# TusB Fv mutants at the C-terminal helix and tail

A lysine close to the end of the target chain was the most distinctive residue of this site. Its long, positively charged side chain stood on a glycine-rich tail, within reach of the acidic CDR-H3 loop of an antibody Fv. The target was the sulfurtransferase TusB from an unclassified Nitrospirota bacterium, a member of a family that relays sulfur for tRNA modification. Next to the lysine ran a helix with two aspartates on one part and greasy side chains on another.

Everything below was computed: the structures are models, and each outcome reflects a predicted interface, not an affinity measured at the bench.

Target, TusB: MIVMIKSAPDTTDGALGLNLATQSGADLVLMQNGVYFAQKNRLGTFSGNVYVMDDDKRLRGLKDSDLDERAKIIDYDKLTDIITGGKKVTGMF

Starting template, VH and VL: VH: EVQLLESGGGLVQPGGSLRLSCAASGFTIDESFMMWVRQAPGKGLEWVSGISLTIDFPVYADSVKGRFTISRDNSKNTLYLQMNSLRAEDTAVYYCAYDTPDDPNVRRFDIWGQGTMVTVSS VL: DIQMTQSPSTLSASVGDRVTITCRASQSISDNLAWYQQKPGKAPKLLIYKASSLHSGVPSRFSGSGSGTEFTLTISSLQPDDFATYYCQQVYRRTTFGQGTKVEIK

Folding the sequences together gives this model.
């Protein structure tokens, strides 16, 4: 399963998205304000793959050095690969 | 019973436009994934476009990017494919297909419509 | 794109024969492979998903195997209803289909 988060860590939807991903052993796709979850110390016990949209990261002024080292920076071509893959995507809560 | 019904195919000149519809019954188009797959006469299956219904995210094959737009209208329980700048090579039967949301780690397209024929005259 | 290559392109067989169709991926797709049957004028019908899982309602004479880059569809004892074209599909990314294998009566 893949959980997509579009909301920041300090929001209800963002926090619920991370909790779902952690409890289900999912991978994360971080978009829009969800890219802030890719900063260091934002993921808690989550251990799955973390994908971060490059455009959303840059728009918000995040440098690569600001990110958790697990963060994999992706573009829309890679996002298309993920969305069309064998794991289903669920939205933020 | 779960069904998909395509419509909107027909004969169109190169450079023209068509809008295909895929009406769903027996389930709501609010989660999982749907796709359009085409088959040129005497040829194999080719993926055209898809949409994650859960996150409302459209995806396209390179051959149709910028010309085709996938969308949906939940109030009509219908998927659409807007096809612009049509070319002779777009001539095909167009199928819509649905990935049933019964396992989050399995992708399979178990429900297909009957197809609708698009002919681009050349 | 991940290219899917089926072999053979055409296969002649008799009722009762064991039939094997091969699908090869240009890169590893793990087990993200499905098999479909298509008859003329009809939509594809799902047979096998996740390389080896039999879809509900599909006869047990159909089976799938493989992982990574090489996959097989087997029909253990061909029946008259099984004369059709068969397609593999990868669902690993940007889904693609094999070119098809037509199973004809000998």
């Amino acid at each position: 399963m893949i959980v997509m988060i579009k909301s920041a860590p300090d929001t209800t939807d963002g926090a619920l998205g991370l909790n779902l991903a952690t409890q289900s052993g999912a991978d994360l796709v971080l978009m829009q304000n969800g890219v802030y979850f890719a900063q260091k110390n934002r993921l808690g016990t989550f251990s799955g793959n973390v994908y971060v949209m490059d455009d959303d990261k840059r728009l918000r002024g995040l440098k690569d050095s600001d990110l958790d080292e697990r963060a994999k920076i992706i573009d829309y071509d890679k996002l298309t690969d993920i969305i069309t893959g064998g794991k289903k995507v669920t939205g933020m809560f | 019973e779960v069904q998909l019904l395509e419509s909107g195919g027909g004969l169109v000149q190169p450079g023209g436009s068509l809008r295909l519809s895929c009406a769903a019954s027996g389930f709501t188009i609010d989660e999982s994934f749907m796709m359009w797959v085409r088959q040129a006469p005497g040829k194999g299956l080719e993926w055209v476009s898809g949409i994650s219904l859960t996150i409302d995210f459209p995806v396209y094959a390179d051959s149709v990017k910028g010309r085709f737009t996938i969308s949906r209208d939940n109030s009509k329980n219908t998927l659409y494919l807007q096809m612009n700048s049509l070319r002779a090579e777009d001539t095909a039967v167009y199928y819509c297909a649905y990935d049933t949301p019964d396992d989050p780690n399995v992708r399979r397209f178990d429900i297909w419509g009957q197809g609708t024929m698009v002919t681009v005259s050349s | 794109d991940i290219q899917m290559t089926q072999s053979p392109s055409t296969l002649s067989a008799s009722v009762g024969d064991r039939v094997t169709i091969t699908c090869r991926a240009s890169q590893s797709i793990s087990d993200n492979l499905a098999w479909y049957q298509q008859k003329p004028g009809k939509a594809p019908k799902l047979l096998i998903y996740k390389a080896s899982s039999l879809h509900s309602g599909v006869p047990s004479r159909f089976s799938g195997s493989g992982s990574g880059t090489e996959f097989t569809l087997t029909i253990s004892s061909l029946q008259p209803d099984d004369f059709a074209t068969y397609y593999c599909q990868q669902v690993y990314r940007r889904t693609t289909f094999g070119q098809g294998t037509k199973v004809e009566i000998k």

Numbering is sequential along each chain. The lysine is target Lys88, and the aspartates are target Asp77 and Asp81. In the starting model, VH CDR-H3 surrounded Lys88 and the neighbouring glycines, VH CDR-H2 covered the hydrophobic part of the helix and the tail, and VL CDR-L3 faced the aspartates. Each mutant was compared with the template of the moment, which changed only where stated.

## VH Arg107→Tyr + VL Arg94→Ser

This double mutant was predicted to bind more weakly than the template. In CDR-H3, the Arg107 side chain had hydrogen-bonded to the backbone of target Ile83, Gly85 and Lys87; Tyr107 kept only the bond to Ile83. In CDR-L3, Arg94 had formed salt bridges with target Asp77 and Asp81, and Ser94 retained just a backbone hydrogen bond to Thr84. Serine's lack of charge probably mattered beside two aspartates, but the two mutations could not be separated.

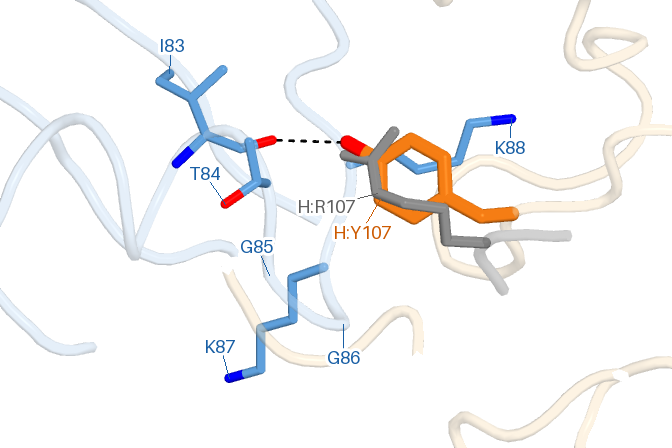
Close-up of VH Arg107→Tyr with target Ile83, Thr84, Gly85, Gly86, Lys87 and Lys88; the old side chain is gray, the new one orange and the target blue. The close-ups each come from a single predicted structure, whose polar contacts are dashed; the text counts only contacts that most of the models share.

## VH Asp102→Glu

For this CDR-H3 mutant, the modelled interaction was about as strong as the template's. Asp102 had only grazed target Lys88, and Glu102 did the same. The mutation lengthened the side chain but kept its negative charge, which probably explains why so little changed.

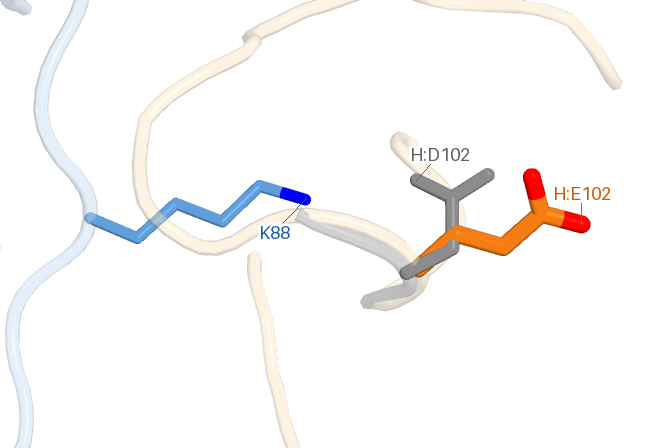
Close-up of VH Asp102→Glu with target Lys88.

## VH Pro101→Gly

The Pro101→Gly mutant was predicted to bind about as tightly as the template. Both residues made only slight contact with target Lys88 from CDR-H3. The neighbouring VH Thr100 lost its backbone hydrogen bond to Lys88, yet the prediction hardly moved. Position 101 itself offered little to lose, which may be why removing its side chain was tolerated.

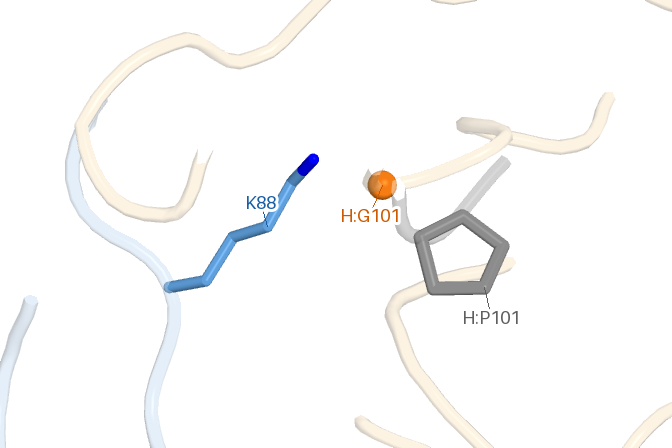
Close-up of VH Pro101→Gly with target Lys88.

## VH Ile55→Val

No real change in predicted binding followed from this CDR-H2 mutation. Ile55 sat against target Met4 and Val89, and Val55 held both while also reaching Phe93. The two side chains are similarly hydrophobic and differ little in size, so the greasy contact was probably preserved well enough.

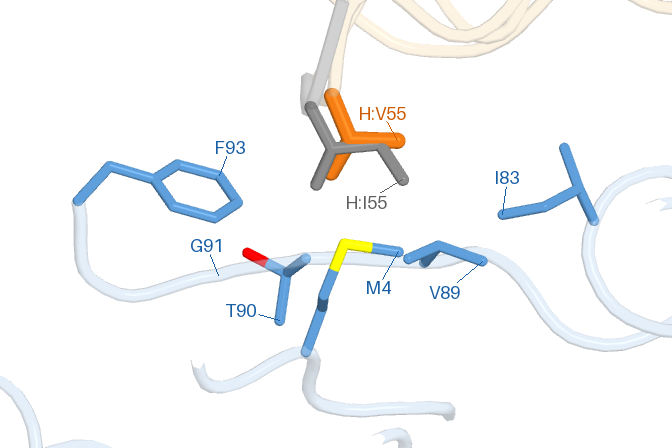
Close-up of VH Ile55→Val with target Met4, Ile83, Val89, Thr90, Gly91 and Phe93.

## VH Phe33→Tyr + VH Asn105→Val

This pair was predicted to bind much more weakly than the template. Before mutation, Phe33 in CDR-H1 lightly touched target Ile83 and Thr84, while the Asn105 side chain in CDR-H3 hydrogen-bonded to the backbone of Met1. The model of the mutant was too uncertain to show what replaced those contacts. Valine cannot supply the hydrogen bond that asparagine's side chain made, a possible contributor, but the share of each mutation remained unknown.

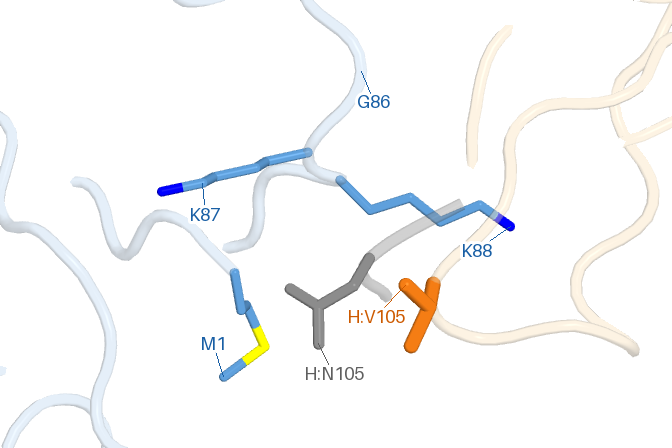
Close-up of VH Asn105→Val with target Met1, Gly86, Lys87 and Lys88.

## VL Val91→Ile

The modelled interaction of this CDR-L3 mutant stayed level with the template's. Val91 and Ile91 each paired with target Gly86 through a backbone-to-backbone hydrogen bond. Because that bond does not depend on the side chain, a slightly larger hydrophobic residue probably had little to alter.

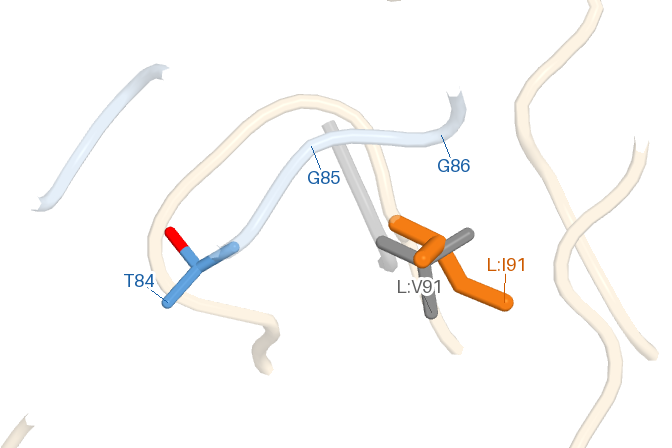
Close-up of VL Val91→Ile with target Thr84, Gly85 and Gly86.

## VL Arg94→Lys

As a single mutation, Arg94→Lys left predicted binding about the same. Arg94 had bridged target Asp77 and Asp81, hydrogen-bonded to the backbone of Asp77 and rested on Thr80. Lys94 lost the salt bridges and the side-chain hydrogen bond, but still lay against Thr80 and kept the backbone hydrogen bond to Thr84. Retaining a positive charge near the aspartates may have cushioned the loss.

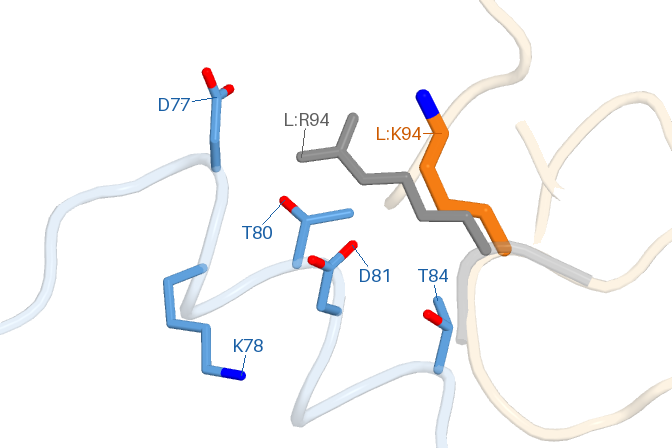
Close-up of VL Arg94→Lys with target Asp77, Lys78, Thr80, Asp81 and Thr84.

## VL Ser30→Asp + VL Arg93→Lys

This VL double mutant was predicted to bind more tightly and became the new template. Residue 30, in CDR-L1, had no lasting contact with the target before or after mutation. In CDR-L3, Arg93 had rested on target Asp81 and formed a salt bridge with it; Lys93 still lay against Asp81, though the salt bridge was absent from this model. The contacts therefore do not explain the gain, nor do they show which mutation brought it.

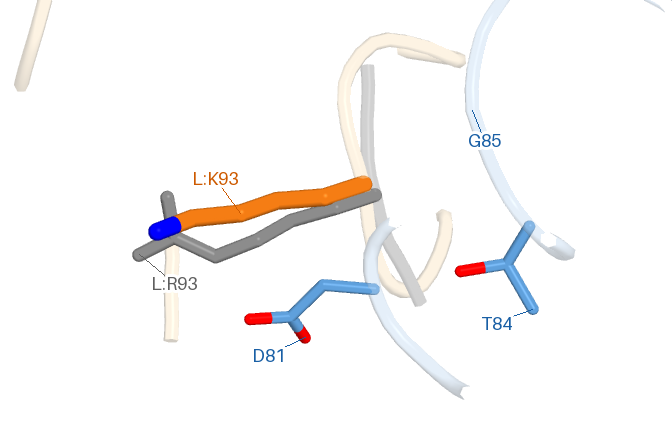
Close-up of VL Arg93→Lys with target Asp81, Thr84 and Gly85.

## VH Val59→Leu

With Leu59 in CDR-H2, the modelled interaction became much weaker than the template's. Yet both valine and leucine rested on target Thr80 and Thr84, and VH Arg107 even gained a side-chain hydrogen bond to the backbone of Thr84. The listed contacts give no account of the drop. Leucine's extra bulk might have been poorly accommodated, but that is only a guess from size.

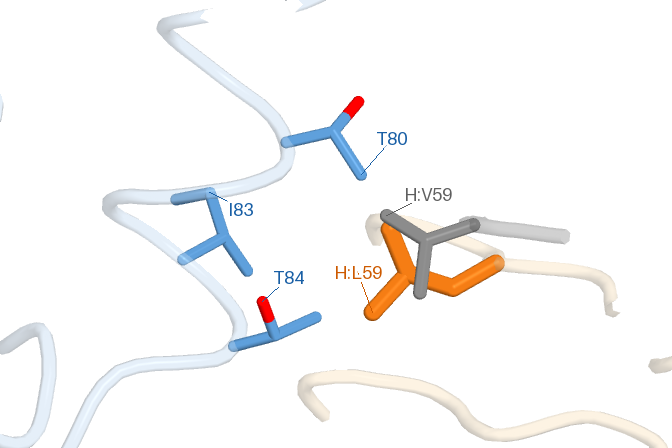
Close-up of VH Val59→Leu with target Thr80, Ile83 and Thr84.

## VH Asp99→Asn

The Asp99→Asn mutant was predicted to bind much more weakly. Asp99, in CDR-H3, had formed a salt bridge with target Lys88; Asn99 had no lasting contact. Nearby, the backbone hydrogen bonds from VH Thr100 and Asp103 to Lys88 disappeared, and Pro104 shifted its contact from Met1 to Lys88. Asparagine is close to aspartate in size but neutral, so the lost charge is the likeliest reason.

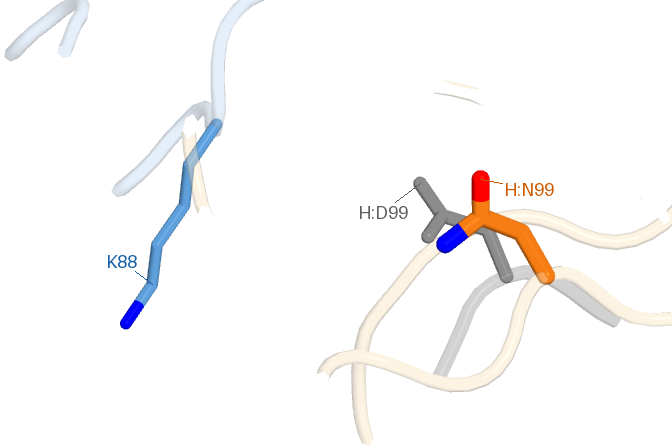
Close-up of VH Asp99→Asn with target Lys88.

## VL Lys93→Tyr

Replacing the template's Lys93 with tyrosine sharply weakened the modelled interaction. Both side chains lay against target Asp81 from CDR-L3. Elsewhere, VH Arg107 gained a side-chain hydrogen bond to the backbone of Thr84 but left Gly86. Tyrosine brought an aromatic ring where a positive charge had faced an aspartate, and losing that charge probably hurt.

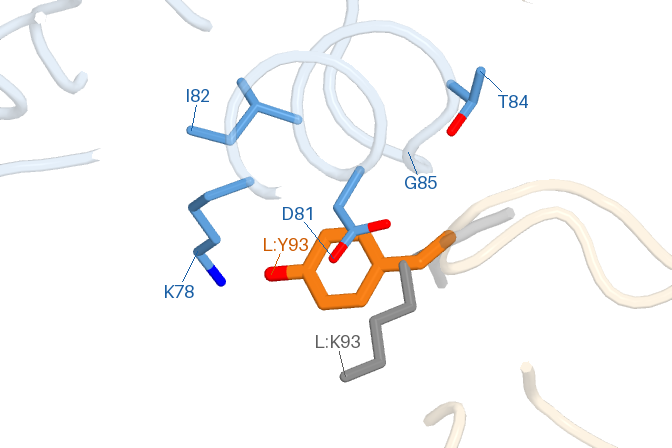
Close-up of VL Lys93→Tyr with target Lys78, Asp81, Ile82, Thr84 and Gly85.

## VH Ser32→Thr

This CDR-H1 mutant was predicted to bind about as well as the template. Ser32 had only brushed target Lys88, whereas Thr32 settled against it, and VH Asp102 gained a salt bridge with the same lysine. These additions did not register as tighter predicted binding, perhaps because Lys88 was already well engaged by CDR-H3.

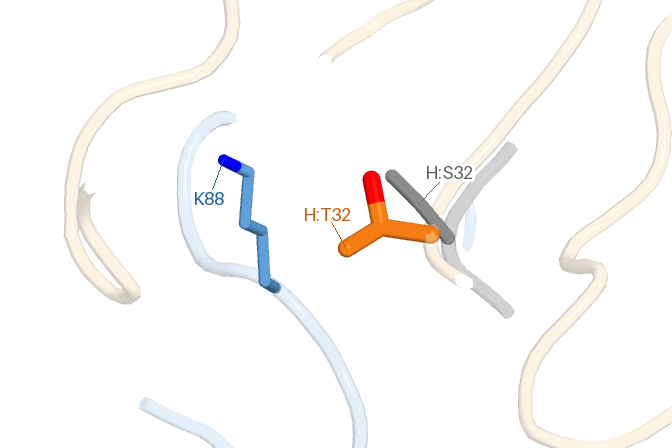
Close-up of VH Ser32→Thr with target Lys88.

## VH Thr54→Pro

Proline at this CDR-H2 position was predicted to bind much more weakly than the template's threonine. Thr54 had made light contact with target Val89, Thr90 and Phe93; Pro54 had only a faint one with Gly91. Next to it, VH Ile55 lost its hold on Val89 and Phe93. The poorer grip of residue 54 on the tail may have contributed, though it seems a small change for so large a drop.

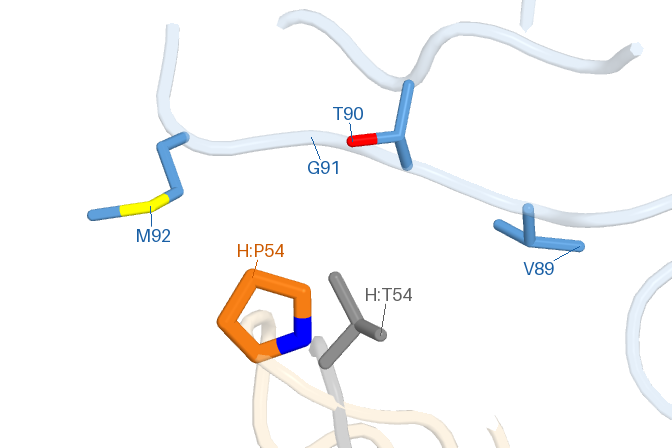
Close-up of VH Thr54→Pro with target Val89, Thr90, Gly91 and Met92.

## VH Asp103→Asn + VH Pro104→Leu

Together, these CDR-H3 mutations were predicted to weaken binding. Asp103 had given a backbone hydrogen bond to target Lys88, while Pro104 had touched Met1 and paired backbone to backbone with Lys88. Neither replacement held a lasting contact. VH Asn105 also lost its side-chain bond to the backbone of Met1, and Val106 its backbone bond to Lys88. Losing so much of the loop's hydrogen bonding fits the weaker prediction, but not a verdict on either mutation alone.

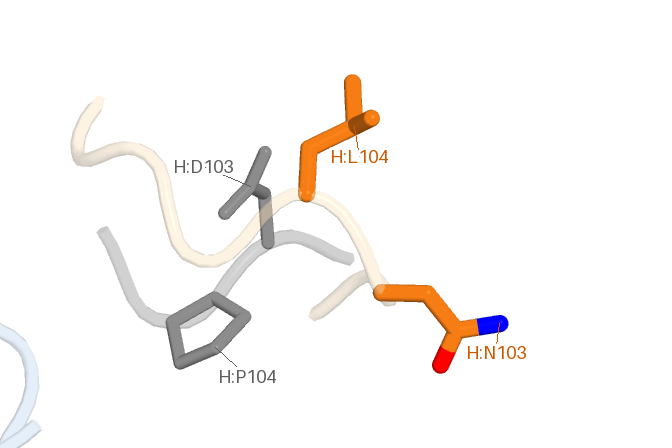
Close-up of VH Asp103→Asn and VH Pro104→Leu, with the old binder laid onto the new pose; no target residue is close enough to be drawn.

## VH Thr54→Val

The Thr54→Val mutant was predicted to bind more tightly, and it replaced the template. Where threonine had only skimmed the tail, Val54 rested firmly on target Val89 and Gly91. VH Phe33 gained contact with Thr84, and Ile55 exchanged Val89 and Phe93 for Met92. A hydrophobic side chain probably suited Val89 better than a polar one.

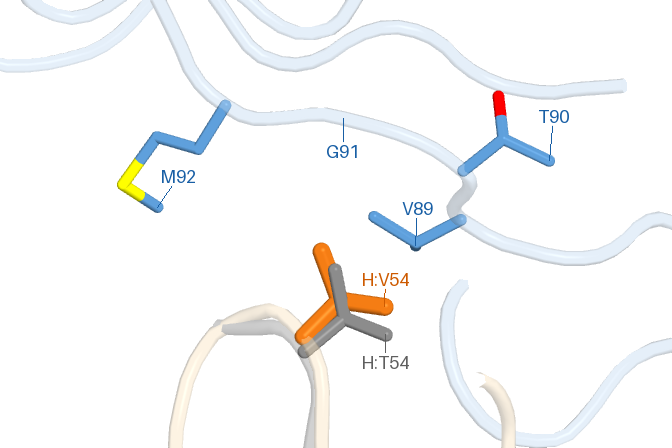
Close-up of VH Thr54→Val with target Val89, Thr90, Gly91 and Met92.

## VH Ile55→Met

Methionine at position 55 brought no appreciable change in predicted binding. Ile55 had lain against target Met4, Ile83 and Met92; Met55 kept all three and added Val89. Both residues are hydrophobic, so the character of the contact was probably much the same.

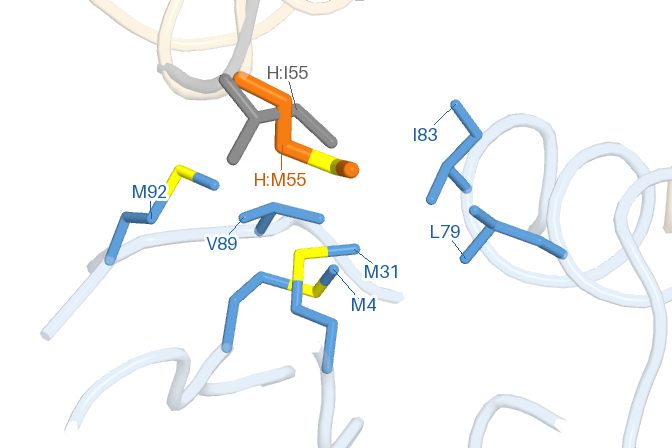
Close-up of VH Ile55→Met with target Met4, Met31, Leu79, Ile83, Val89 and Met92.

## VH Asp103→Leu

The modelled interaction grew stronger with this CDR-H3 mutation, and the mutant became the template. Leu103 preserved the backbone hydrogen bond to target Lys88 that Asp103 had made. VH Ser32 now rested on Lys88, and Val106 and Arg107 each gained a backbone-to-backbone hydrogen bond with Gly86. The aspartate's charge had formed no salt bridge here, so its loss was probably cheap, and the new bonds nearby fit the gain.

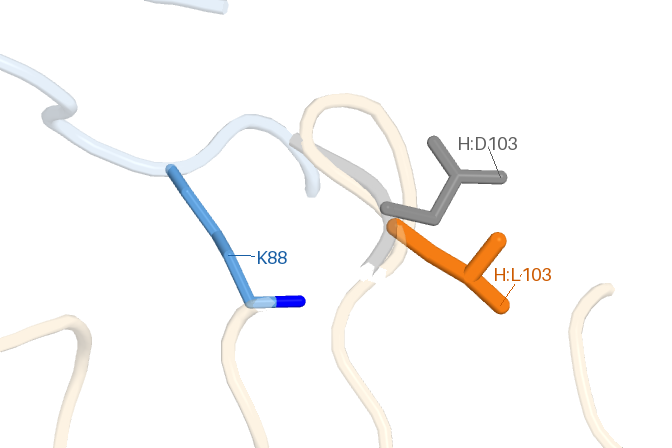
Close-up of VH Asp103→Leu with target Lys88.

## VH Ser32→Ala + VH Arg107→Tyr

This pair was predicted to bind much more weakly than the template. Ala32 lost the contact Ser32 had made with target Lys88. The Arg107 side chain had hydrogen-bonded to the backbone of Ile83, Gly85 and Lys87; Tyr107 kept only Ile83, despite lying against Gly85, Gly86 and Lys88. VH Val54 also came away from Val89 and Gly91. Fewer polar contacts from residue 107 probably contributed, but Ser32→Ala may have shared the effect.

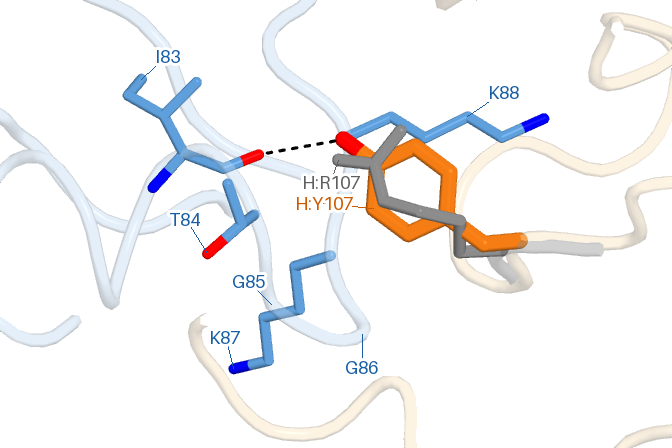
Close-up of VH Arg107→Tyr with target Ile83, Thr84, Gly85, Gly86, Lys87 and Lys88.

## The final template

The best design was the template carrying VL Ser30→Asp + VL Arg93→Lys + VH Thr54→Val + VH Asp103→Leu. It was predicted to bind far more tightly than the starting Fv, and its modelled interface was confident. In this model, VL Lys93 did form a salt bridge with target Asp81.

Final design, VH and VL: VH: EVQLLESGGGLVQPGGSLRLSCAASGFTIDESFMMWVRQAPGKGLEWVSGISLVIDFPVYADSVKGRFTISRDNSKNTLYLQMNSLRAEDTAVYYCAYDTPDLPNVRRFDIWGQGTMVTVSS VL: DIQMTQSPSTLSASVGDRVTITCRASQSIDDNLAWYQQKPGKAPKLLIYKASSLHSGVPSRFSGSGSGTEFTLTISSLQPDDFATYYCQQVYKRTTFGQGTKVEIK

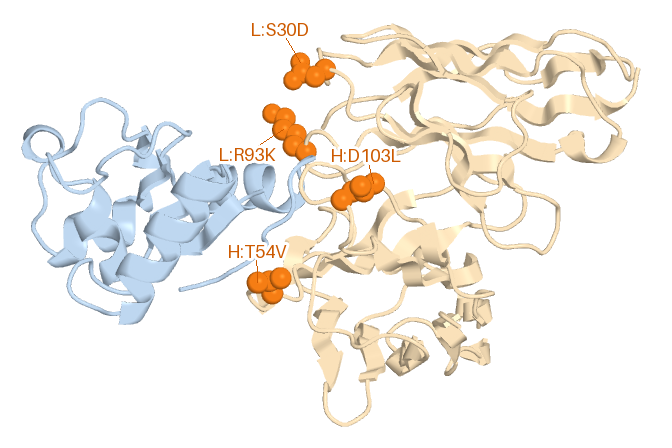
The whole final complex, with the target pale blue, the binder pale orange and the side chains that differ from the start shown as orange spheres.

## What this target wants from a binder

Around target Lys88, the predictions favored a negative charge at VH 99, where the neutral asparagine fared much worse. They did not favor acid everywhere in CDR-H3: leucine at VH 103 did better than aspartate, while the backbone bond to Lys88 remained. VH 101 and 102 tolerated the changes tried.

Against the target's tail and the greasy side of its helix, CDR-H2 was best served by hydrophobic side chains. Valine was favored at VH 54 and proline was not; isoleucine, valine and methionine were about equal at VH 55. VH 59 favored valine over the larger leucine, for reasons the contacts leave open.

Facing Asp77 and Asp81, CDR-L3 appeared to want positive charge. Lysine was clearly favored over tyrosine at VL 93, though its advantage over arginine was seen only together with VL Ser30→Asp. At VL 94, arginine and lysine were about equal, and serine was tried only alongside another mutation.

The predictions also favored keeping VH Arg107, which reached several backbone groups on the target, and VH Asn105, which held Met1. That advice is more tentative, since both were replaced only in pairs. The main things to avoid were neutralizing VH 99, removing the positive charge at VL 93, and placing proline at VH 54 or leucine at VH 59.